# Designing a nanobody against a DUF3842 family protein

How can a binder satisfy a surface that mixes positive charge, exposed backbone and small hydrophobic patches? Arginine and lysine offer charged tips but greasy stems, glycine leaves the main chain uncovered, and nonpolar side chains need partners of matching shape. Our site, on a DUF3842 family protein from Eubacteriales, combines all three.

Target: MRILLIDGQGGRMGKELCARILSRFPGVDLVCVGTNSMATAVMLKGGATAAATGENAICVCAKEADLIVGPIGIVIADSMLGEITPAMALAVAQSRAKKILLPTNRCNHLVAGIRDQTISVLLDDALEKMERLINDAGTCS

Starting nanobody: QVQLVESGGGLVQAGGSLRLSCAASGFTVSGEYAYWYRQAPGKEREWVAAIFEDDDDIEYADSVKGRFTISRDNAKNTVYLQMNSLKPEDTAVYYCYVDDGRDYWGQGTQVTVSA

Modelled complex:
């Protein structure tokens, strides 16, 4: 299973996800892509070893991923003050990968059913969902 | 209401200095990731400087290393960018950005460096 982690702007959420994924699922095939070079650098601080930056990297990696994880803005064209281009959002949305999308603070968007949650609670929930998907991929009935 | 307010921009001669301030209200910047970005006319927004959890864990873009200094005053809940040896290519709108797990952007302050 190949996991694609995308983050933008400052990259803090991506760094924290990267560290937790690698700790919880050692040896997992994780690729981290930043929408800008600072986001990528910050995710490297979280332990990422396979990382890239930019639109083409997202478009290429999205085709190969089994699971895409990141803020909900990665499927919303022109989100993150334009860091998510229409091509990026389309590539993520049309990917065969399952998507785990974290509802982070958004000025122009509200996500129904979400209450005030700490980032730690959101990250824990994302990891639980990843574990379920990873275990289901290894399951035979 | 949560907001970031930049100030300290203006017109300055090449070789001059400016200090930008970014005052936060409605949330705390201490221990959070704080950044300065800039956007020059006709260019994409680019990061300039970052300060992380520790006040001495700092990164700069290569184009500003040695000239710009990011800092944080936790008592005033304010992030600073000291800009020295300014060049015409530093002309841009400068944005403060703070990441506490949520994205907070300021509205920007104009810096213009004349030859």
């Amino acid at each position: 299973m190949r996991i694609l982690l995308i983050d933008g702007q400052g990259g803090r959420m991506g760094k924290e996800l990267c560290a937790r994924i690698l700790s919880r699922f050692p040896g997992v095939d994780l690729v981290c892509v930043g929408t800008n070079s600072m986001a990528t650098a910050v995710m490297l601080k979280g332990g990422a070893t396979a990382a890239a930056t930019g639109e083409n990297a997202i478009c290429v990696c999205a085709k190969e991923a089994d699971l895409i994880v990141g803020p909900i803005g990665i499927v919303i064209a022109d989100s993150m003050l334009g860091e998510i281009t229409p091509a990026m959002a389309l590539a993520v949305a049309q990917s065969r990968a399952k998507k785990i999308l974290l509802p982070t603070n958004r000025c122009n968007h509200l996500v129904a059913g979400i209450r005030d949650q700490t980032i730690s609670v959101l990250l824990d929930d994302a990891l639980e969902k990843m574990e379920r998907l990873i275990n289901d991929a290894g399951t035979c009935s | 209401q949560v907001q970031l307010v930049e100030s300290g921009g203006g017109l300055v001669q090449a070789g001059g200095s400016l200090r930008l301030s970014c005052a936060a209200s409605g949330f705390t910047v201490s221990g959070e990731y704080a950044y300065w970005y800039r956007q020059a006319p006709g260019k994409e927004r680019e990061w300039v400087a970052a300060i992380f959890e520790d006040d001495d864990d700092i990164e700069y873009a290569d184009s500003v290393k040695g000239r710009f200094t990011i800092s944080r005053d936790n008592a005033k809940n304010t992030v600073y960018l000291q800009m020295n040896s300014l060049k015409p290519e530093d002309t841009a709108v400068y944005y403060c950005y703070v990441d506490d797990g949520r994205d907070y952007w300021g509205q920007g302050t104009q810096v213009t460096v004349s030859a």

Every structure and binding outcome here is computed; nothing is measured. Numbering runs sequentially along each chain, without an antibody numbering scheme. All mutations are in the nanobody, and each variant is built on and compared with the baseline, the best design so far.

## 1. Positions 33 and 97

We mutate tyrosine 33 to serine and tyrosine 97 to leucine. Tyr33, in CDR1, lies against target Arg12 and hydrogen-bonds to Lys15; Tyr97, in CDR3, rests on target Gln9 and Gly10.

Predicted binding is weaker, so the baseline stays. No reliable binding geometry emerges. Losing two aromatic surfaces may be responsible, but their effects cannot be separated.

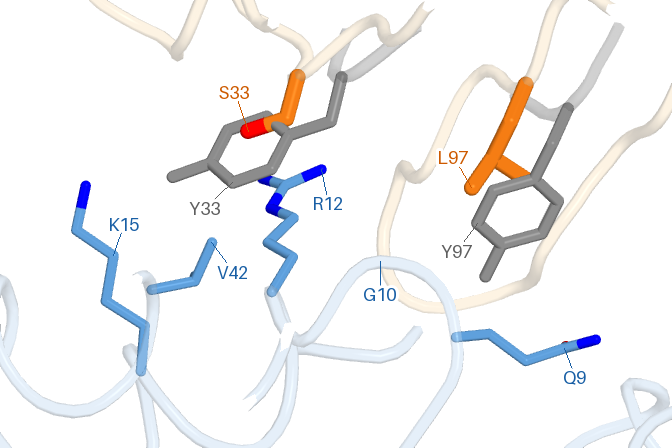
Tyrosine 33 to serine and tyrosine 97 to leucine near target Gln9, Gly10, Arg12 and Lys15, with old side chains gray, new ones orange and target residues blue. Here and below, any dashes link polar atoms that lie close in one sampled model; the description keeps to bonds found in a majority of the models.

## 2. Positions 33 and 103

This variant changes tyrosine 33 to glutamine and aspartate 103 to leucine. Tyr33 engages target Arg12 and Lys15, while Asp103, in CDR3, forms a salt bridge with target Arg106.

It comes out far behind in the prediction and is dropped. Its placement is uncertain. Glutamine lacks a flat ring and leucine lacks a charge; either could matter.

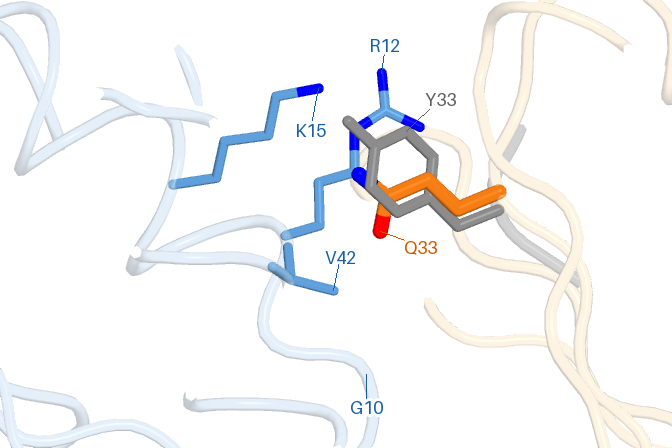
Tyrosine 33 to glutamine, with target Gly10, Arg12, Lys15 and Val42.

## 3. Positions 35 and 97

Next come tyrosine 35 to histidine and tyrosine 97 to proline. Tyr35, in CDR1, hydrogen-bonds to the backbone of target Gly10 and contacts both Gly10 and Met38. Tyr97 lies on target Gln9 and Gly10.

The modelled interface deteriorates sharply, and neither mutation is kept. The nanobody has no convincing position. Histidine may be too short for the hydrogen bond, or proline may distort the strand entering CDR3.

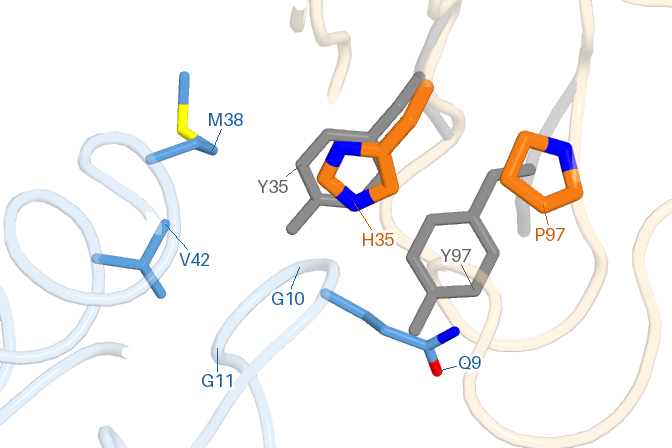
Tyrosine 35 to histidine and tyrosine 97 to proline, overlaid on the baseline pose near target Gln9, Gly10 and Met38.

## 4. Position 59

We change glutamate 59 to leucine. This CDR2 glutamate only grazes target Lys45.

The modelled interaction gets much stronger, and this becomes the baseline. Leu59 settles against target Ala41, while Tyr97 loses its contact with target Gln9. A hydrophobic side chain probably suits this nonpolar stretch of helix better than a poorly paired carboxylate, which is costly to strip of water.

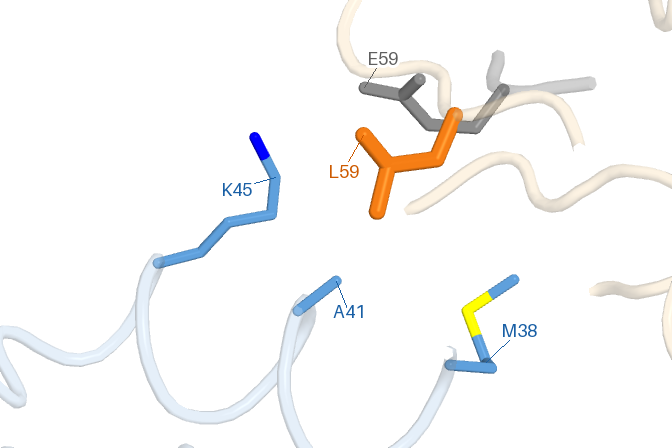
Glutamate 59 to leucine, with target Met38, Ala41 and Lys45.

## 5. Position 32

Here the mutation is glutamate 32 to aspartate, in CDR1. Glu32 forms a salt bridge with target Arg12.

The variant comes out behind in the prediction, so Glu32 stays. Asp32 still makes the bridge, leaving the contacts no clear explanation to offer. Perhaps the shorter side chain reaches less comfortably.

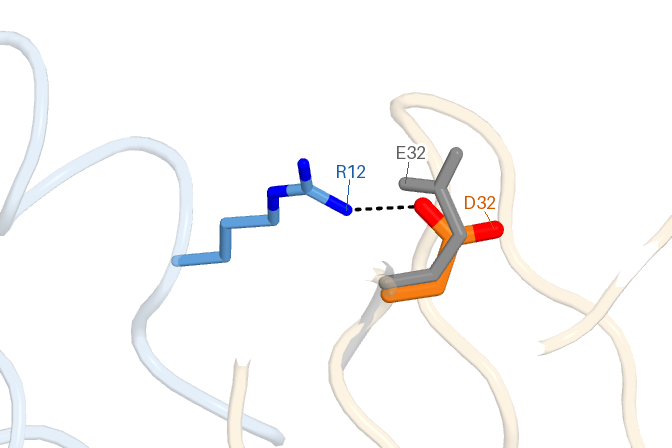
Glutamate 32 to aspartate, with target Arg12.

## 6. Position 99

Now we mutate aspartate 99 to glycine. This CDR3 residue nestles against target Arg12 and makes a backbone hydrogen bond to it.

The mutation is predicted to weaken binding greatly and is set aside. Gly99 hardly reaches Arg12. Removing the side chain sacrifices packing and charge, and glycine's flexibility may unsettle the backbone bond.

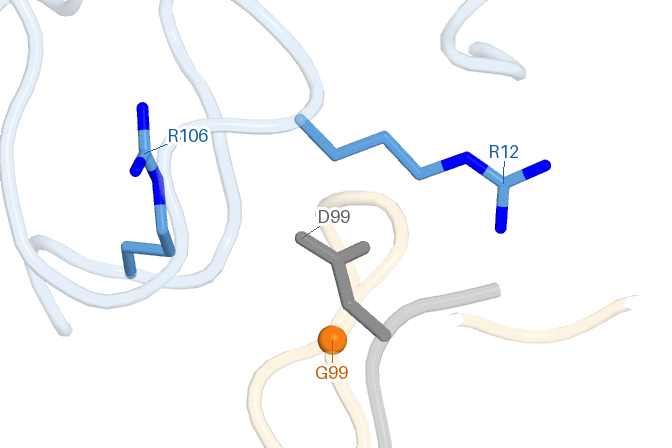
Aspartate 99 to glycine, with target Arg12 and Arg106.

## 7. Position 35

Consider tyrosine 35 to aspartate alone. Tyr35 spans target Gly10 and Met38, hydrogen-bonding to the glycine's backbone.

Predicted binding is much weaker, so Tyr35 remains. No dependable complex is predicted. Like histidine, aspartate is shorter than tyrosine, suggesting that this position needs both reach and a broad ring.

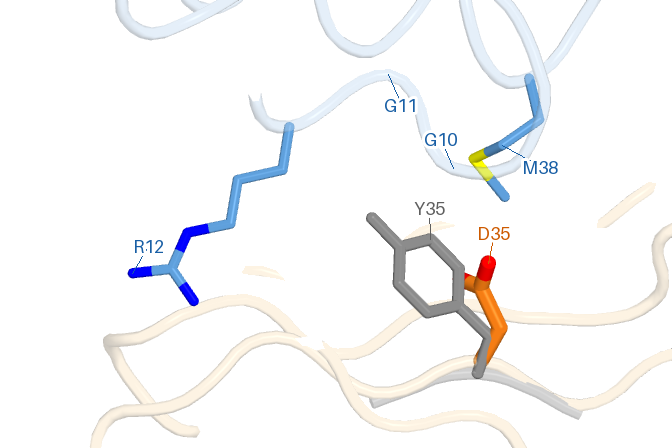
Tyrosine 35 to aspartate, overlaid on the baseline pose near target Gly10, Arg12 and Met38.

## 8. Position 97

Changing tyrosine 97 to phenylalanine removes one hydroxyl. In this baseline, Tyr97 only brushes target Gly10.

Predicted binding is essentially unchanged, and the baseline keeps Tyr97. Phe97 makes the same faint contact, so the hydroxyl appears dispensable. Whether the ring matters remains open, since leucine and proline came with other mutations.

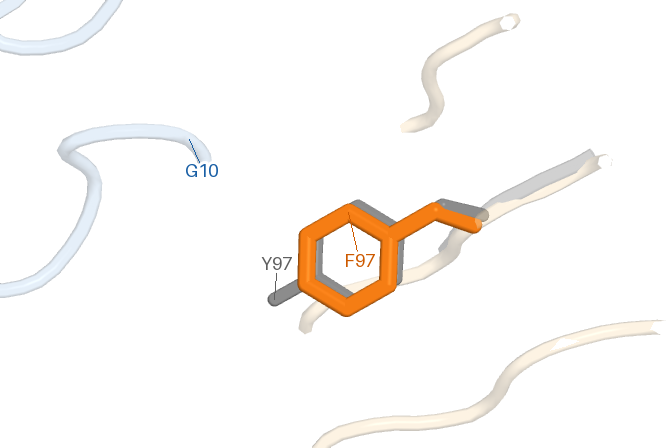
Tyrosine 97 to phenylalanine, with target Gly10.

## 9. Position 52

In CDR2, we change phenylalanine 52 to methionine. Phe52 sits against target Val42 and Lys45.

The modelled interface improves, and Met52 joins the baseline. It keeps both contacts and adds target Lys15, while Leu59 gains target Val42. A flexible hydrophobic chain may fit here better than a rigid ring, letting its neighbor move closer.

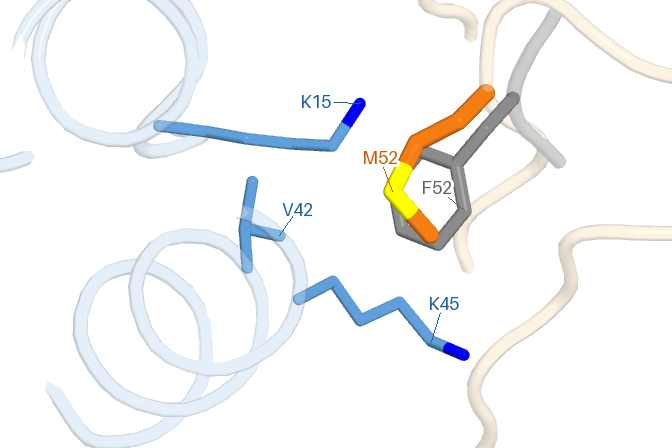
Phenylalanine 52 to methionine, with target Lys15, Val42 and Lys45.

## 10. Positions 58 and 100

This variant combines isoleucine 58 to tyrosine, in CDR2, with aspartate 100 to asparagine, in CDR3. The old residues have only marginal contact with target Lys45 and Arg12, respectively.

It comes out ahead in the prediction, and both mutations carry forward. The new residues remain peripheral. Framework Trp47, however, gains packing against target Gln9 and Asn36 and swaps a hydrogen bond to target Ser37 for one to Glu83. Met52 loses target Lys15. The benefit may be an indirect repositioning, and neither mutation can be credited alone.

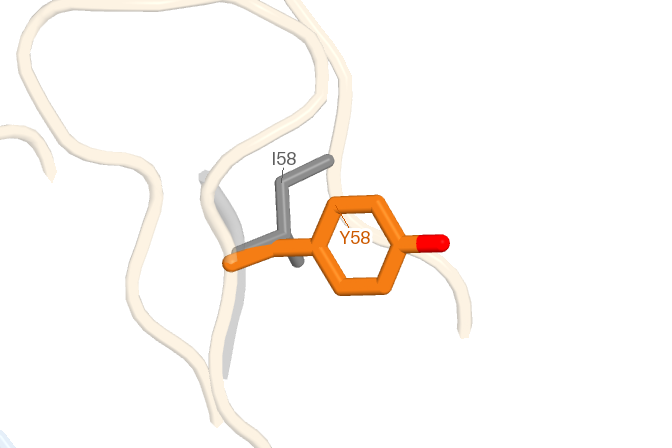
Isoleucine 58 to tyrosine, with no target residue close enough to be drawn.

## 11. Position 59

We mutate leucine 59 to tyrosine. Leu59 now contacts target Met38, Ala41, Val42 and Lys45.

The modelled interaction gets much weaker, so leucine stays. Tyr59 retains only Lys45. Framework Arg45 and Trp47 lose their bonds to target Glu83, and Trp47 leaves target Asn36, although the nanobody's Arg102 gains a salt bridge with target Asp116. Tyrosine is probably too bulky; together with glutamate, it suggests a preference for compact, nonpolar side chains.

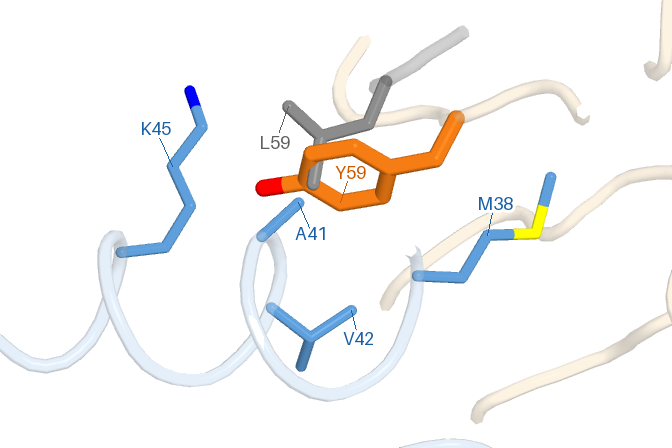
Leucine 59 to tyrosine, with target Met38, Ala41, Val42 and Lys45.

## 12. Positions 33 and 52

The mutations are tyrosine 33 to phenylalanine and methionine 52 to phenylalanine. Tyr33 lies along target Arg12 and Lys15, hydrogen-bonding to the lysine; Met52 contacts target Val42 and Lys45.

The pair is predicted to weaken binding and is not kept. Both rings preserve the packing, but the Lys15 hydrogen bond disappears. Leu59 loses target Val42, and the framework loses its bonds to target Glu83. Because restoring Phe52 reverses an earlier gain, we cannot single out the missing hydroxyl.

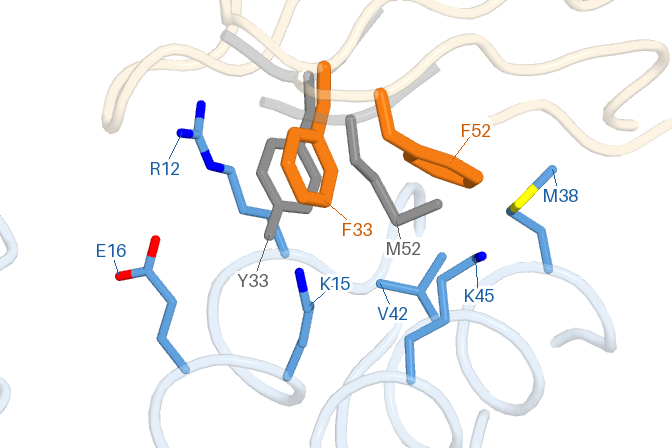
Tyrosine 33 to phenylalanine and methionine 52 to phenylalanine, with target Arg12, Lys15, Val42 and Lys45.

## 13. Position 33

Take tyrosine 33 to aspartate alone, replacing the ring that contacts target Arg12 and Lys15.

This variant falls far behind in the prediction, leaving the baseline intact. It finds no reliable orientation. Negative charge apparently cannot replace a ring against these long side chains and a hydroxyl that reaches Lys15.

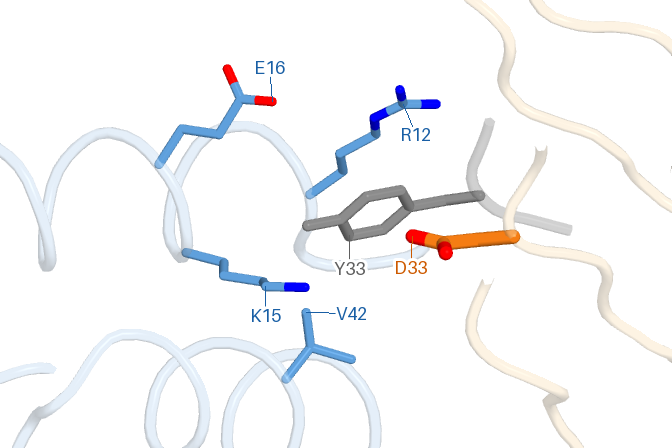
Tyrosine 33 to aspartate, with target Arg12, Lys15, Glu16 and Val42.

## 14. Positions 50 and 99

We pair alanine 50 to leucine with aspartate 99 to tyrosine. Ala50, in CDR2, touches target Met38. Asp99 retains its contacts with target Arg12 and now also forms a salt bridge with target Arg106.

Predicted binding is far weaker, and both mutations are discarded. The complex is poorly defined. Either larger residue could crowd the interface, and tyrosine, like glycine, removes the charge at 99.

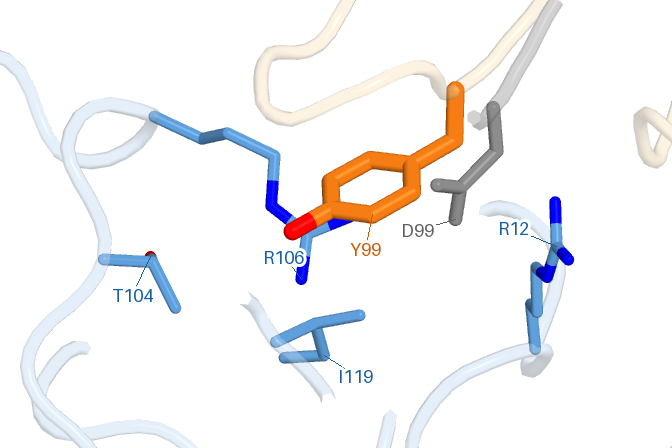
Aspartate 99 to tyrosine, overlaid on the baseline pose near target Arg12, Thr104, Arg106 and Ile119.

## 15. Position 103

Changing aspartate 103 to lysine reverses a charge. Asp103 lies against target Arg106 and forms a salt bridge with it.

The modelled interface deteriorates severely, so Asp103 stays. No trustworthy arrangement emerges. Lysine likely repels Arg106 and, like leucine, cannot supply the salt bridge.

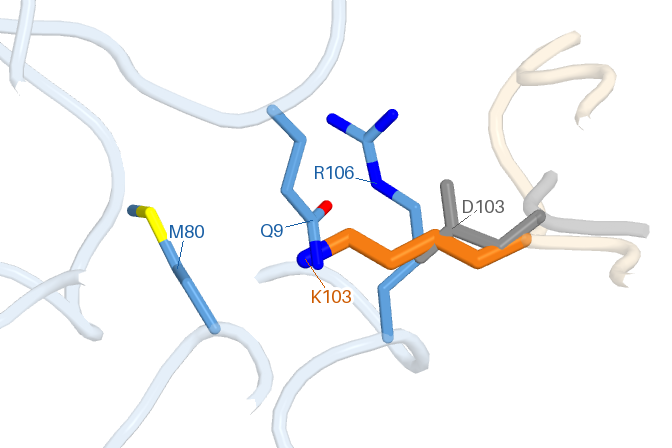
Aspartate 103 to lysine, overlaid on the baseline pose near target Gln9, Met80 and Arg106.

## The resulting design

Variant 10 is the best overall, carrying Met52, Tyr58, Leu59 and Asn100. Its interface is confidently modelled, and its predicted binding is much stronger than the starting nanobody's.

Final nanobody: QVQLVESGGGLVQAGGSLRLSCAASGFTVSGEYAYWYRQAPGKEREWVAAIMEDDDDYLYADSVKGRFTISRDNAKNTVYLQMNSLKPEDTAVYYCYVDNGRDYWGQGTQVTVSA

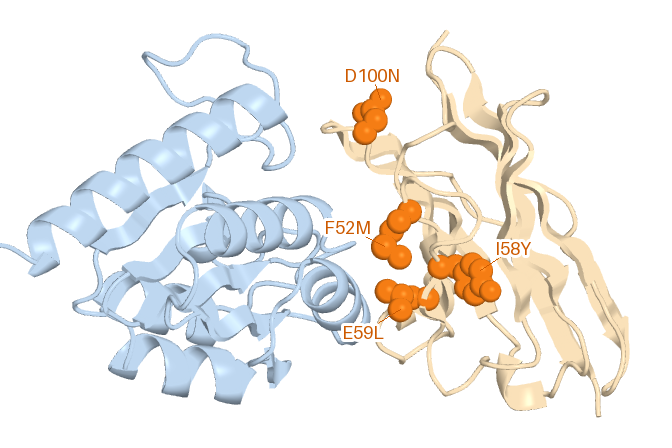
The final complex, with the target pale blue, the nanobody pale orange and side chains that differ from the start as orange spheres.

## What this target wants

The predictions favor acidic partners for the target's basic residues: Glu32 for Arg12, and Asp99 and Asp103 for Arg106. The untested Glu53 and Asp57 similarly pair with target Lys15 and Lys45. Tyrosine is favored at 33, against target Arg12 and Lys15, and at 35, over target Gly10 and Met38.

On the target helix bearing Met38, Ala41 and Val42, the predictions favor moderately sized hydrophobic residues, namely Leu59 and flexible Met52. Framework Arg45, Trp47 and Trp105 complete the modelled interface around target Gln9, Leu81 and Glu83. Tyr58 and Asn100 are supported only as a pair.

The predictions argue against shortening Glu32, exchanging Tyr33 or Tyr35 for aspartate, removing the side chain at 99, putting positive charge at 103, or placing glutamate or a bulky ring at 59.